The target was a YabP/YqfC family sporulation protein from Eubacteriales.

Target sequence: MKKKKTDRNFLSDALRLPEDVVKGESLLTFIGRSAVRIENYRGILFYTDTNIRIQAKAYRLSVSGSRLSIRYYDKDEMEITGKIETITFE

Starting nanobody, numbered sequentially along the chain: QVQLQESGGGLVQAGGSLRLSCAASRSSSRSLVTNWYRQPPGMQRELVATISEFGITNYADSVKGRFTISRDRARNTVYLQMNSLKPEDTGVYYCNALIVNERTHDVKDYWGQGTQVTVSS

In silico complex, binder last:
Amino acid sequence: MKKKKTDRNFLSDALRLPEDVVKGESLLTFIGRSAVRIENYRGILFYTDTNIRIQAKAYRLSVSGSRLSIRYYDKDEMEITGKIETITFE
Amino acid sequence: QVQLQESGGGLVQAGGSLRLSCAASRSSSRSLVTNWYRQPPGMQRELVATISEFGITNYADSVKGRFTISRDRARNTVYLQMNSLKPEDTGVYYCNALIVNERTHDVKDYWGQGTQVTVSS
């Protein structure tokens, strides 16, 4: 019949991007400044209550703020909570 | 429930060495990051060293080249080797681990009770 977006690669075709670039990107979903959910990461490199650094495929994410903690973590996603002030791609 | 137990603190002369240990009570716990913090007398707690699940380490500038963090997975223990100790290294050293529950995927911070390190001149 028809294929899901993963098989058709709708975003890759529409944006003229290679599939591995699109599929390799981290997805960040914010609840204001108090939480961020992160998908498509490799692991945690550094963790304090003011800075959390995460290894992604092609870059590192540095989340800075205060009272930061990780609430949930599995192979697909994690959730960081606290007062999020800065996110840097490194 | 995971418990962290520090050991290896004590009194040492400047220039000396100590090795701190942080043992986790359950060998099946998965630690995402283990940190050593210290609290000098009358000061706020500060990060000293960190080791990630994959062995990536980071150090405070004040201890680089003198301290080494390492892990023994068989003993479920993280070590802090402290060489060339100075009086300013005096303080209570705390082990801190970020541990994920493999069943629920919830994450919690765990802290040890602290071990005193005193470096005399």

All structures and shifts in binding described here came from computation, and none was measured.

## Mutant 1: CDR2

The first mutant changed S to R at position 52, F to L at 54, I to R at 56 and N to G at 58. The original residues had touched target L45, G43, L45 (faintly) and F46, respectively. The modelled interface deteriorated sharply. The nanobody adopted a different pose, with R52 against target R71 and the other three positions out of steady contact. Lost packing and neighbouring positive charges probably both contributed.

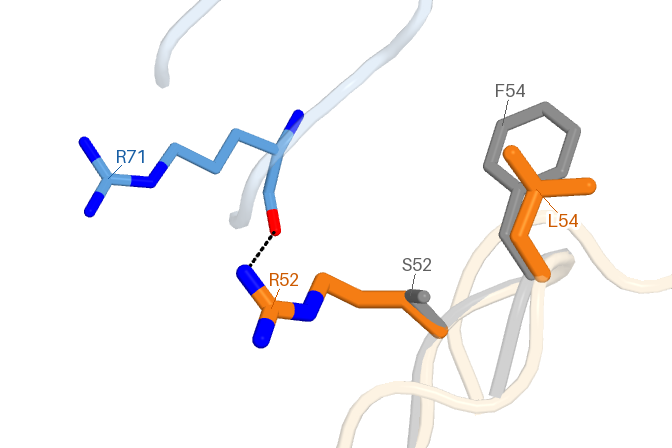
S to R at 52 and F to L at 54 near target R71, with the old binder laid onto the new pose (old side chains gray, new ones orange, target residues blue). Throughout, dashed lines are the polar contacts of just the one model drawn; the text goes by what most predictions agree on, which may be fewer bonds.

## Mutant 2: CDR2 and CDR3

Returning to the starting sequence, this mutant changed T to R at position 50, S to P at 52, I to S at 56 and L to F at 98. T50 had rested on target F46, S52 and more loosely I56 on target L45, and L98 on target Y47 and I70. Predicted affinity was much lower. No reliable pose emerged, although crowding by the larger R50 and F98 was a plausible cause.

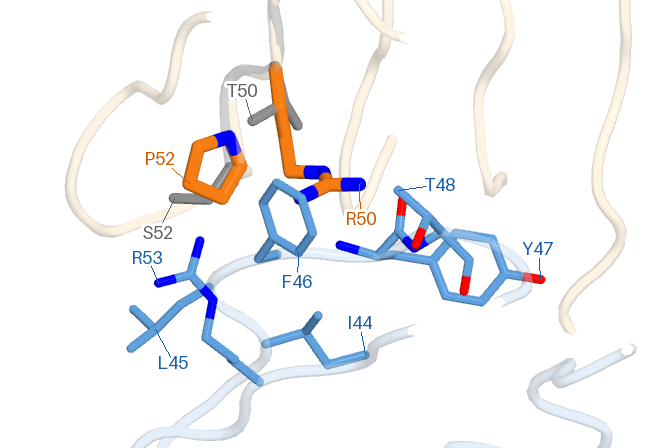
T to R at 50 and S to P at 52, laid onto the earlier pose beside target L45 and F46.

## Mutant 3: CDR1 and CDR2

The changes were R to K at position 30, N to M at 35, I to F at 56 and N to Y at 58. N35 had hydrogen-bonded to the backbone of target Y47, while R30 grazed target Y73, I56 grazed L45 and N58 met F46. The modelled interaction got weaker. K30 made no lasting contact, whereas M35, F56 and Y58 packed against target Y47, L45 and F46. Methionine could not reproduce the hydrogen bond, a loss that may have outweighed the added packing.

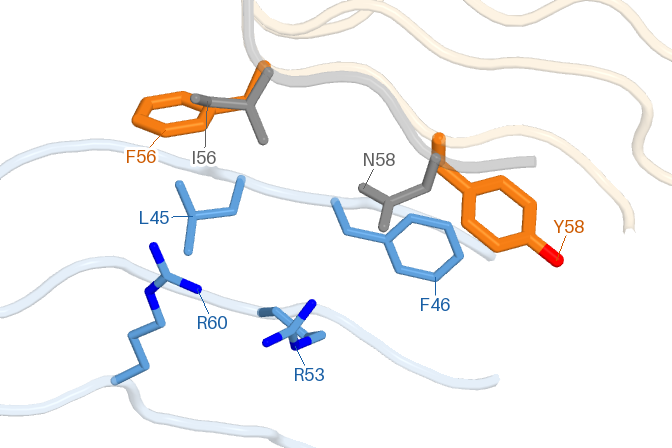
N to Y at 58 and I to F at 56 beside target L45 and F46.

## Mutant 4: Position 107

A single change, V to A at position 107, altered a CDR3 residue that had lain against target I70, R71, Y72 and Y73 and formed a backbone hydrogen bond with R71. It was predicted to strengthen binding, and the mutant became the parent sequence. A107 kept that bond and the packing on target I70 and Y72. The smaller side chain perhaps let the two backbones pair more comfortably.

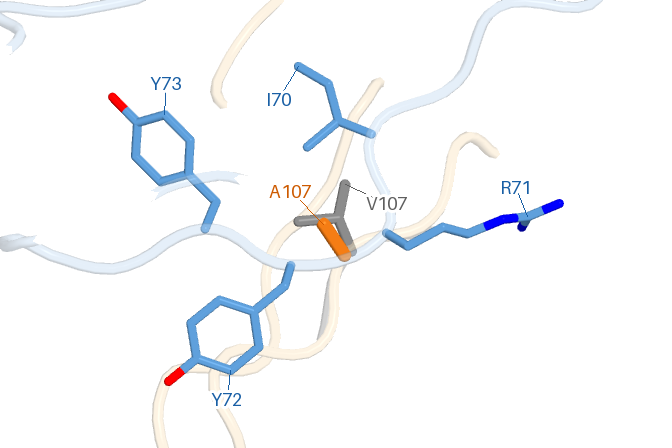
V to A at 107 beside target I70, R71, Y72 and Y73.

## Mutant 5: CDR2 and CDR3

Next came N to Y at position 58, H to G at 105, D to E at 106 and K to D at 108. H105 had packed on target Y72 and D74 and bonded to Y73 backbone to backbone. The others had only brushed the target: N58 at F46, D106 at R71 and Y72, and K108 at I70. The modelled interface improved, and all four changes entered the parent sequence.

Y58 now packed on target F46, G105 kept the backbone bond, and E106 stayed peripheral. Binder D108 and D109 both formed salt bridges with target R71, which A107 also touched, while binder L32 lost contact with target I44. Aromatic packing and complementary charge were likely contributors, but their effects could not be separated.

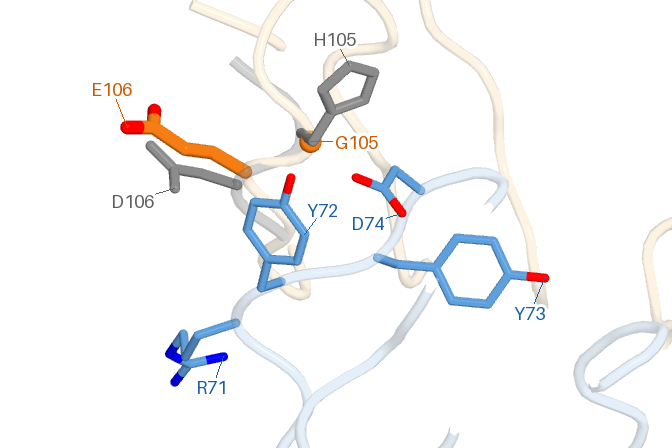
H to G at 105 and D to E at 106 beside target R71, Y72, Y73 and D74.

## Mutant 6: CDR2 and CDR3

This mutant combined F to M at position 54, Y to W at 58, A to M at 107 and D to S at 108. F54 and Y58 had covered target G43 and F46, A107 had met target I70 and R71, and D108 had paired with R71. The modelled interaction got far weaker. W58 stayed on target F46, M54 moved to target Q55, and M107 reached target I44, I70 and Y72. Both salt bridges and both CDR3 backbone bonds disappeared, suggesting that the long methionine at 107 had pushed the chains apart.

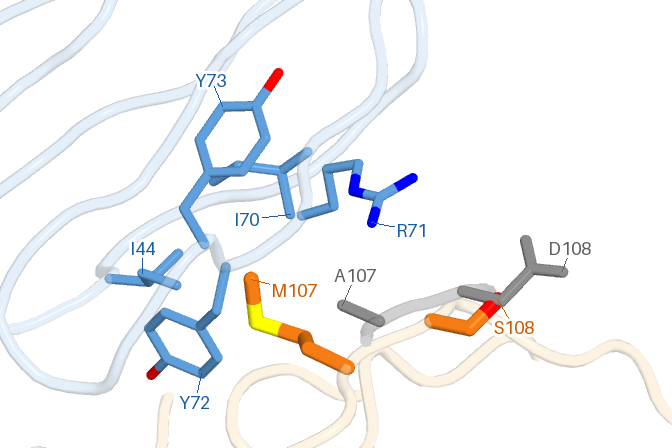
A to M at 107 and D to S at 108 near target I44, I70 and R71.

## Mutant 7: All three CDRs

Here the changes were N to L at position 35, T to V at 50, Y to I at 58 and D to E at 109. N35 had bonded to target Y47, T50 and Y58 had touched target F46, and D109 had contacted target Y47 and R71. Predicted affinity fell steeply. The nanobody could not be placed with confidence, possibly in part because leucine could not supply the hydrogen bond made by N35.

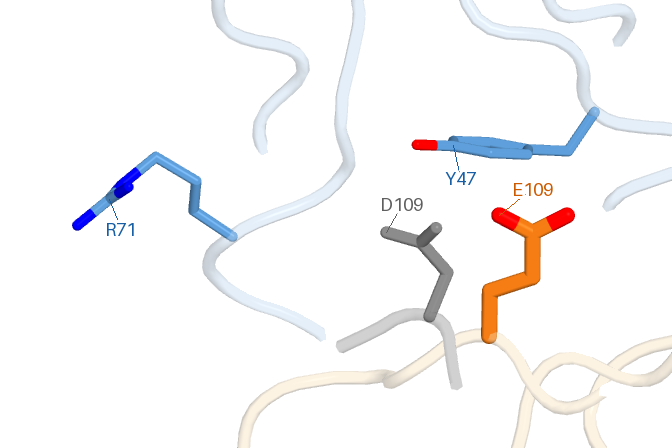
D to E at 109 near target Y47 and R71.

## Mutant 8: CDR1 and CDR3

Changes of N to K at position 35 and L to V at 98 affected two partners of target Y47. They were joined by T to I at 104 and A to T at 107, where the old residues had skimmed target Y72 and bonded to target R71, respectively. Together they were predicted to weaken binding greatly. With no dependable pose, the cause was uncertain, though the shorter V98 may have failed to span target Y47 and I70.

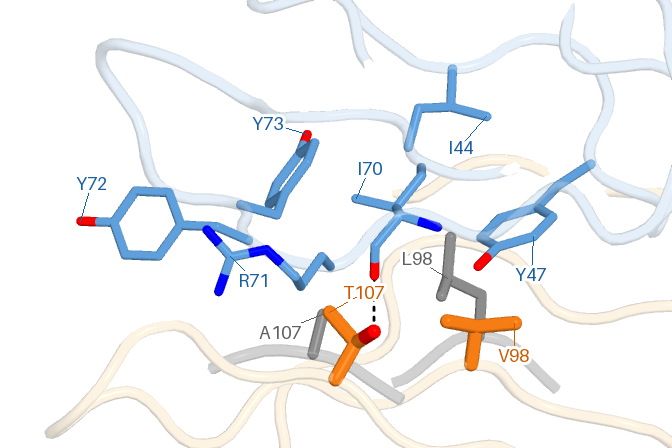
A to T at 107 and L to V at 98 near target Y47, I70 and R71.

## Mutant 9: Position 108

The only change was D to E at position 108, where aspartate had formed a salt bridge with target R71. Predicted affinity was lower. E108 held no steady contact, and target R71 also lost its salt bridge to binder D109 and its packing with A107. Since the charge was unchanged, the extra methylene probably misplaced the carboxylate.

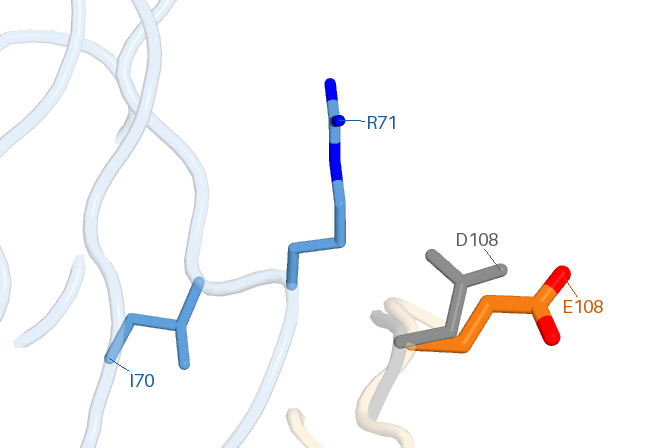
D to E at 108 beside target I70 and R71.

## Mutant 10: CDR1 and CDR2

This mutant changed L to M at position 32, T to Y at 50, S to L at 52 and F to Y at 54. The old side chains had contacted target Y73, F46, L45 and G43, in that order. The modelled interface deteriorated severely. No convincing complex was obtained, perhaps because there was too little room for larger residues at 50 and 52.

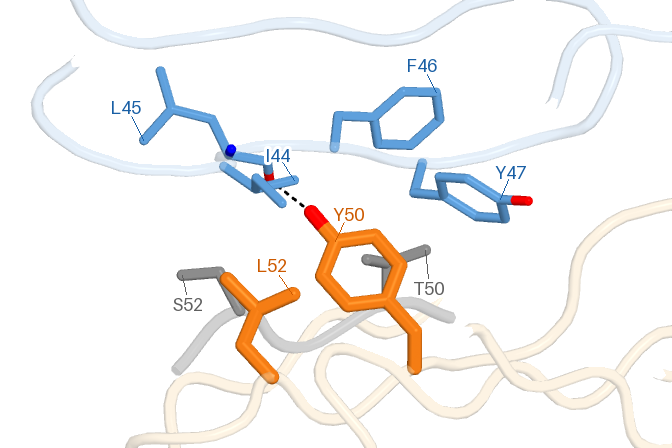
T to Y at 50 and S to L at 52 beside target L45 and F46.

## Mutant 11: All three CDRs

The changes were L to F at position 32, F to Y at 54, V to I at 100 and G to F at 105. L32, V100 and the backbone of G105 had all engaged target Y73, while F54 lay on target G43. The modelled interaction became much weaker. The pose was unresolved, but enlarging three residues around one tyrosine may have overcrowded it.

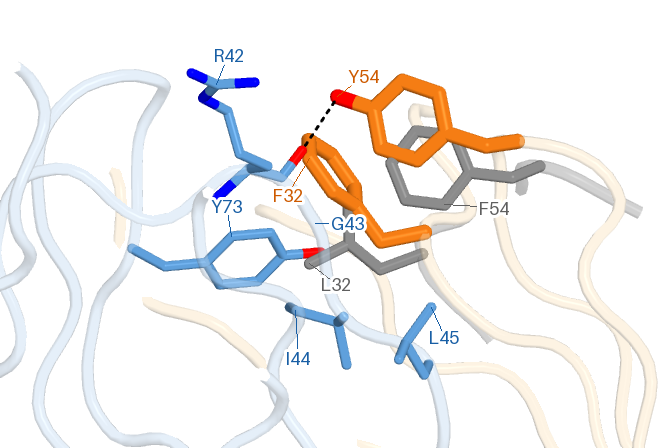
F to Y at 54 and L to F at 32 near target G43 and Y73.

## Mutant 12: All three CDRs

S to T at position 31, a site without steady contact, accompanied F to E at 54, G to H at 105 and D to S at 108. The last three positions had engaged target G43, Y73 and R71, respectively. Predicted affinity was essentially unchanged, and the parent sequence was retained.

T31 remained free, E54 grazed target R42, and S108 grazed target I70. Target R71 lost both salt bridges and its packing with A107. However, H105 kept the backbone bond and added packing on target Y72 and D74, and binder L32 regained target I44. These gains may have offset the losses.

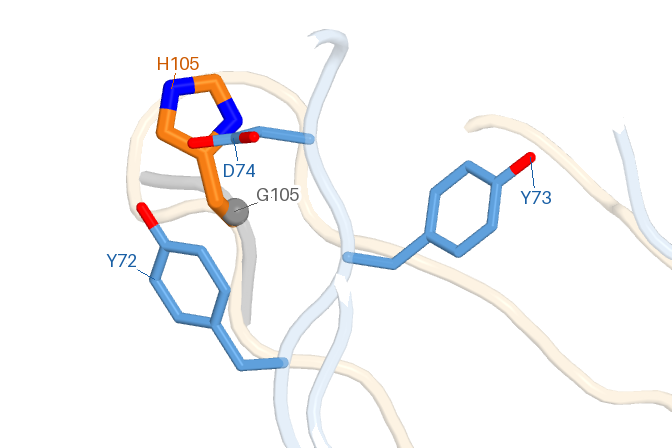
G to H at 105 beside target Y72, Y73 and D74.

## Mutant 13: CDR2 and CDR3

This mutant changed T to H at position 50, S to L at 52, L to I at 98 and D to L at 109. T50 and S52 had sat against target F46 and L45, L98 against target Y47 and I70, and D109 against target Y47 and R71. The set was predicted to weaken binding substantially. Again no trustworthy pose was found, consistent with limited space at 50 and 52, although any of the changes could have contributed.

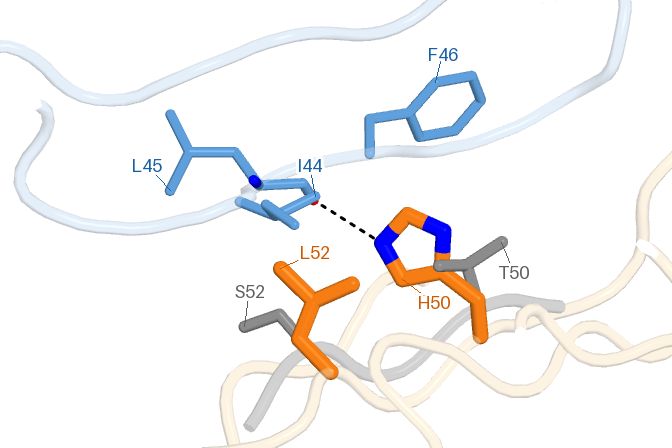
S to L at 52 and T to H at 50 beside target I44, L45 and F46.

## Mutant 14: CDR2 and CDR3

The changes were F to Q at position 54, I to T at 56, V to P at 100 and N to H at 101. F54, I56 and V100 had packed on target G43, L45 and Y73, respectively, while N101 had no stable partner. Predicted affinity was far lower. The binding mode was left uncertain, but proline, which restricts the backbone, could have distorted CDR3.

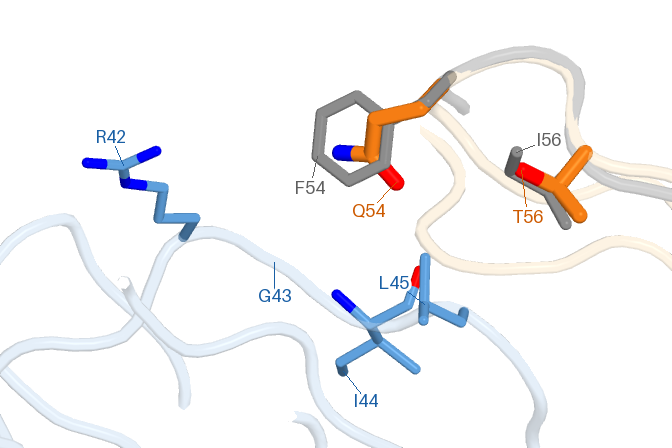
F to Q at 54 and I to T at 56, laid onto the earlier pose beside target G43 and L45.

## Mutant 15: All three CDRs

Here L to V at position 32 and Y to F at 58 were combined with A to P at 107 and D to A at 109. L32 had touched target Y73, Y58 target F46, A107 target I70 and R71, and D109 target Y47 and R71. The modelled interface deteriorated. In an altered pose, V32 stayed on target Y73, F58 moved to target R42 and Q55, P107 met target Y47, and A109 disengaged. Proline lacks an amide hydrogen, which may explain the lost backbone bond to target R71.

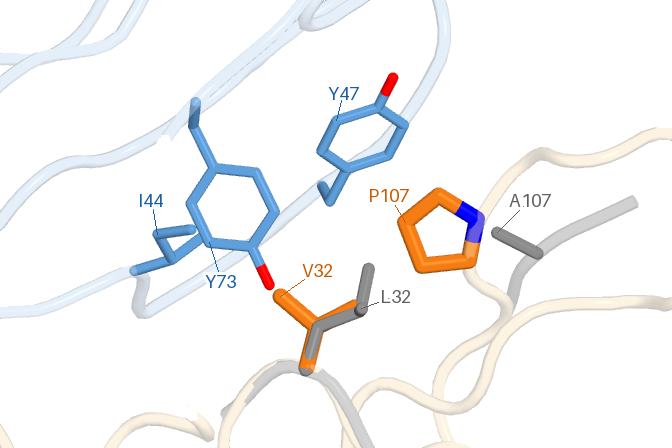
A to P at 107 and L to V at 32 near target Y47 and Y73, with the old binder laid onto the new pose.

## Mutant 16: All three CDRs

This mutant changed S to V at position 31, F to Q at 54, I to T at 56 and I to M at 99. F54 and I56 had rested on target G43 and L45, and the other two had no persistent contact. The modelled interaction got stronger, making this the new parent sequence.

Q54 lightly touched target R42 through L45, T56 skimmed target L45, and V31 and M99 made no steady contact, so the contacts did not explain the gain. Because mutant 14 shared Q54 and T56, its decline more likely arose at position 100 or 101.

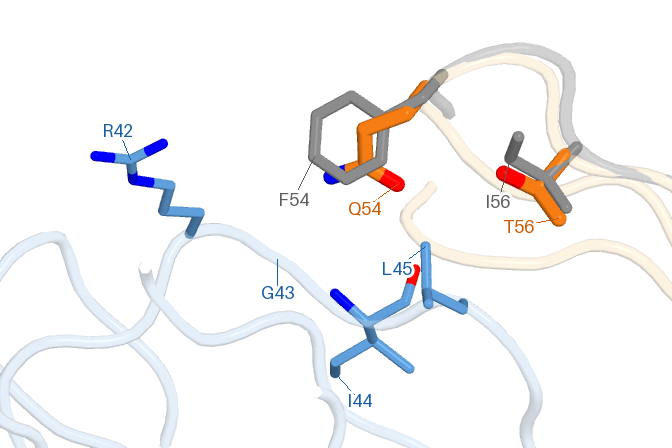
F to Q at 54 and I to T at 56 beside target R42, G43, I44 and L45.

## Mutant 17: Position 109

The change was D to L at position 109, where aspartate in the current parent sequence packed on and hydrogen-bonded to target Y47. The modelled interaction stayed about as strong, and the change was not adopted. L109 kept the packing without the hydrogen bond, and binder L98 lost contact with target I70. Hydrophobic contact with the tyrosine may have compensated for these losses.

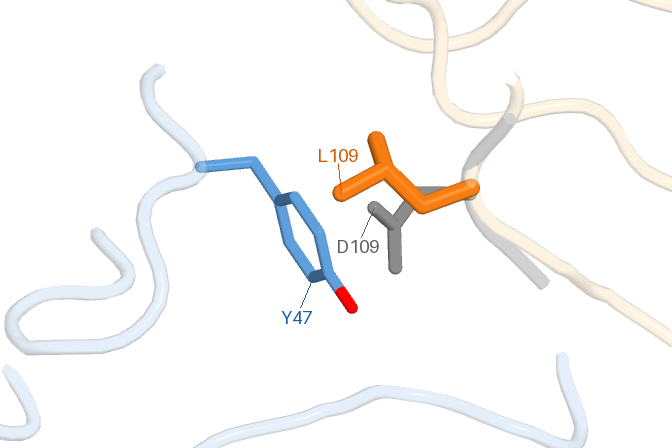
D to L at 109 beside target Y47.

## What the predictions favored

The best design was mutant 16, which also carried the changes from mutants 4 and 5. Its predicted affinity was far higher than that of the starting nanobody, and its interface was modelled with confidence.

Final sequence: QVQLQESGGGLVQAGGSLRLSCAASRSSSRVLVTNWYRQPPGMQRELVATISEQGTTYYADSVKGRFTISRDRARNTVYLQMNSLKPEDTGVYYCNALMVNERTGEADDYWGQGTQVTVSS

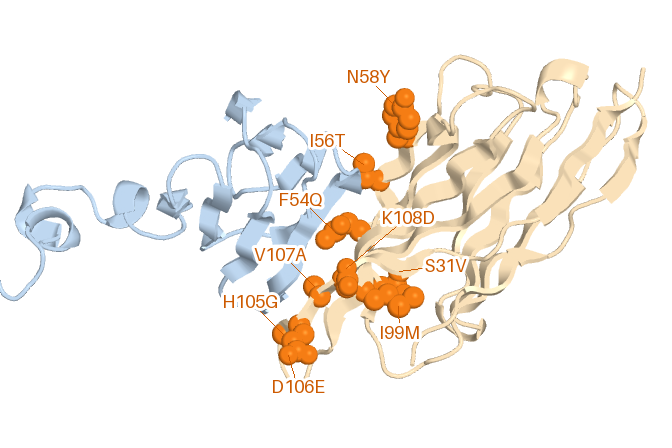
The final complex, with the target pale blue, the binder pale orange and side chains that differ from the start as orange spheres.

The predictions favored a binder that engaged two stretches of target strand. Along target I44 to Y47, they favored V33 against I44 and Y47, small residues at 50 and 52 against F46 and L45, framework L47 and an aromatic Y58 on F46, and N35 bonded to the backbone of Y47. L98 linked target Y47 to I70. Along target I70 to Y73, they favored CDR3 backbone bonds from positions 105 and 107, a small alanine at 107, and aliphatic L32 and V100 on Y73.

Aspartate was preferred to glutamate at 108, although its salt bridge to target R71 did not persist as a firm contact in the final model. Positions 54 and 56 accepted polar residues, and 109 accepted aspartate or leucine. The predictions argued against bulk at 50 and 52, replacement of N35 or L98, crowding around target Y73, and proline at 100 or 107, though each of these was tested only alongside other changes.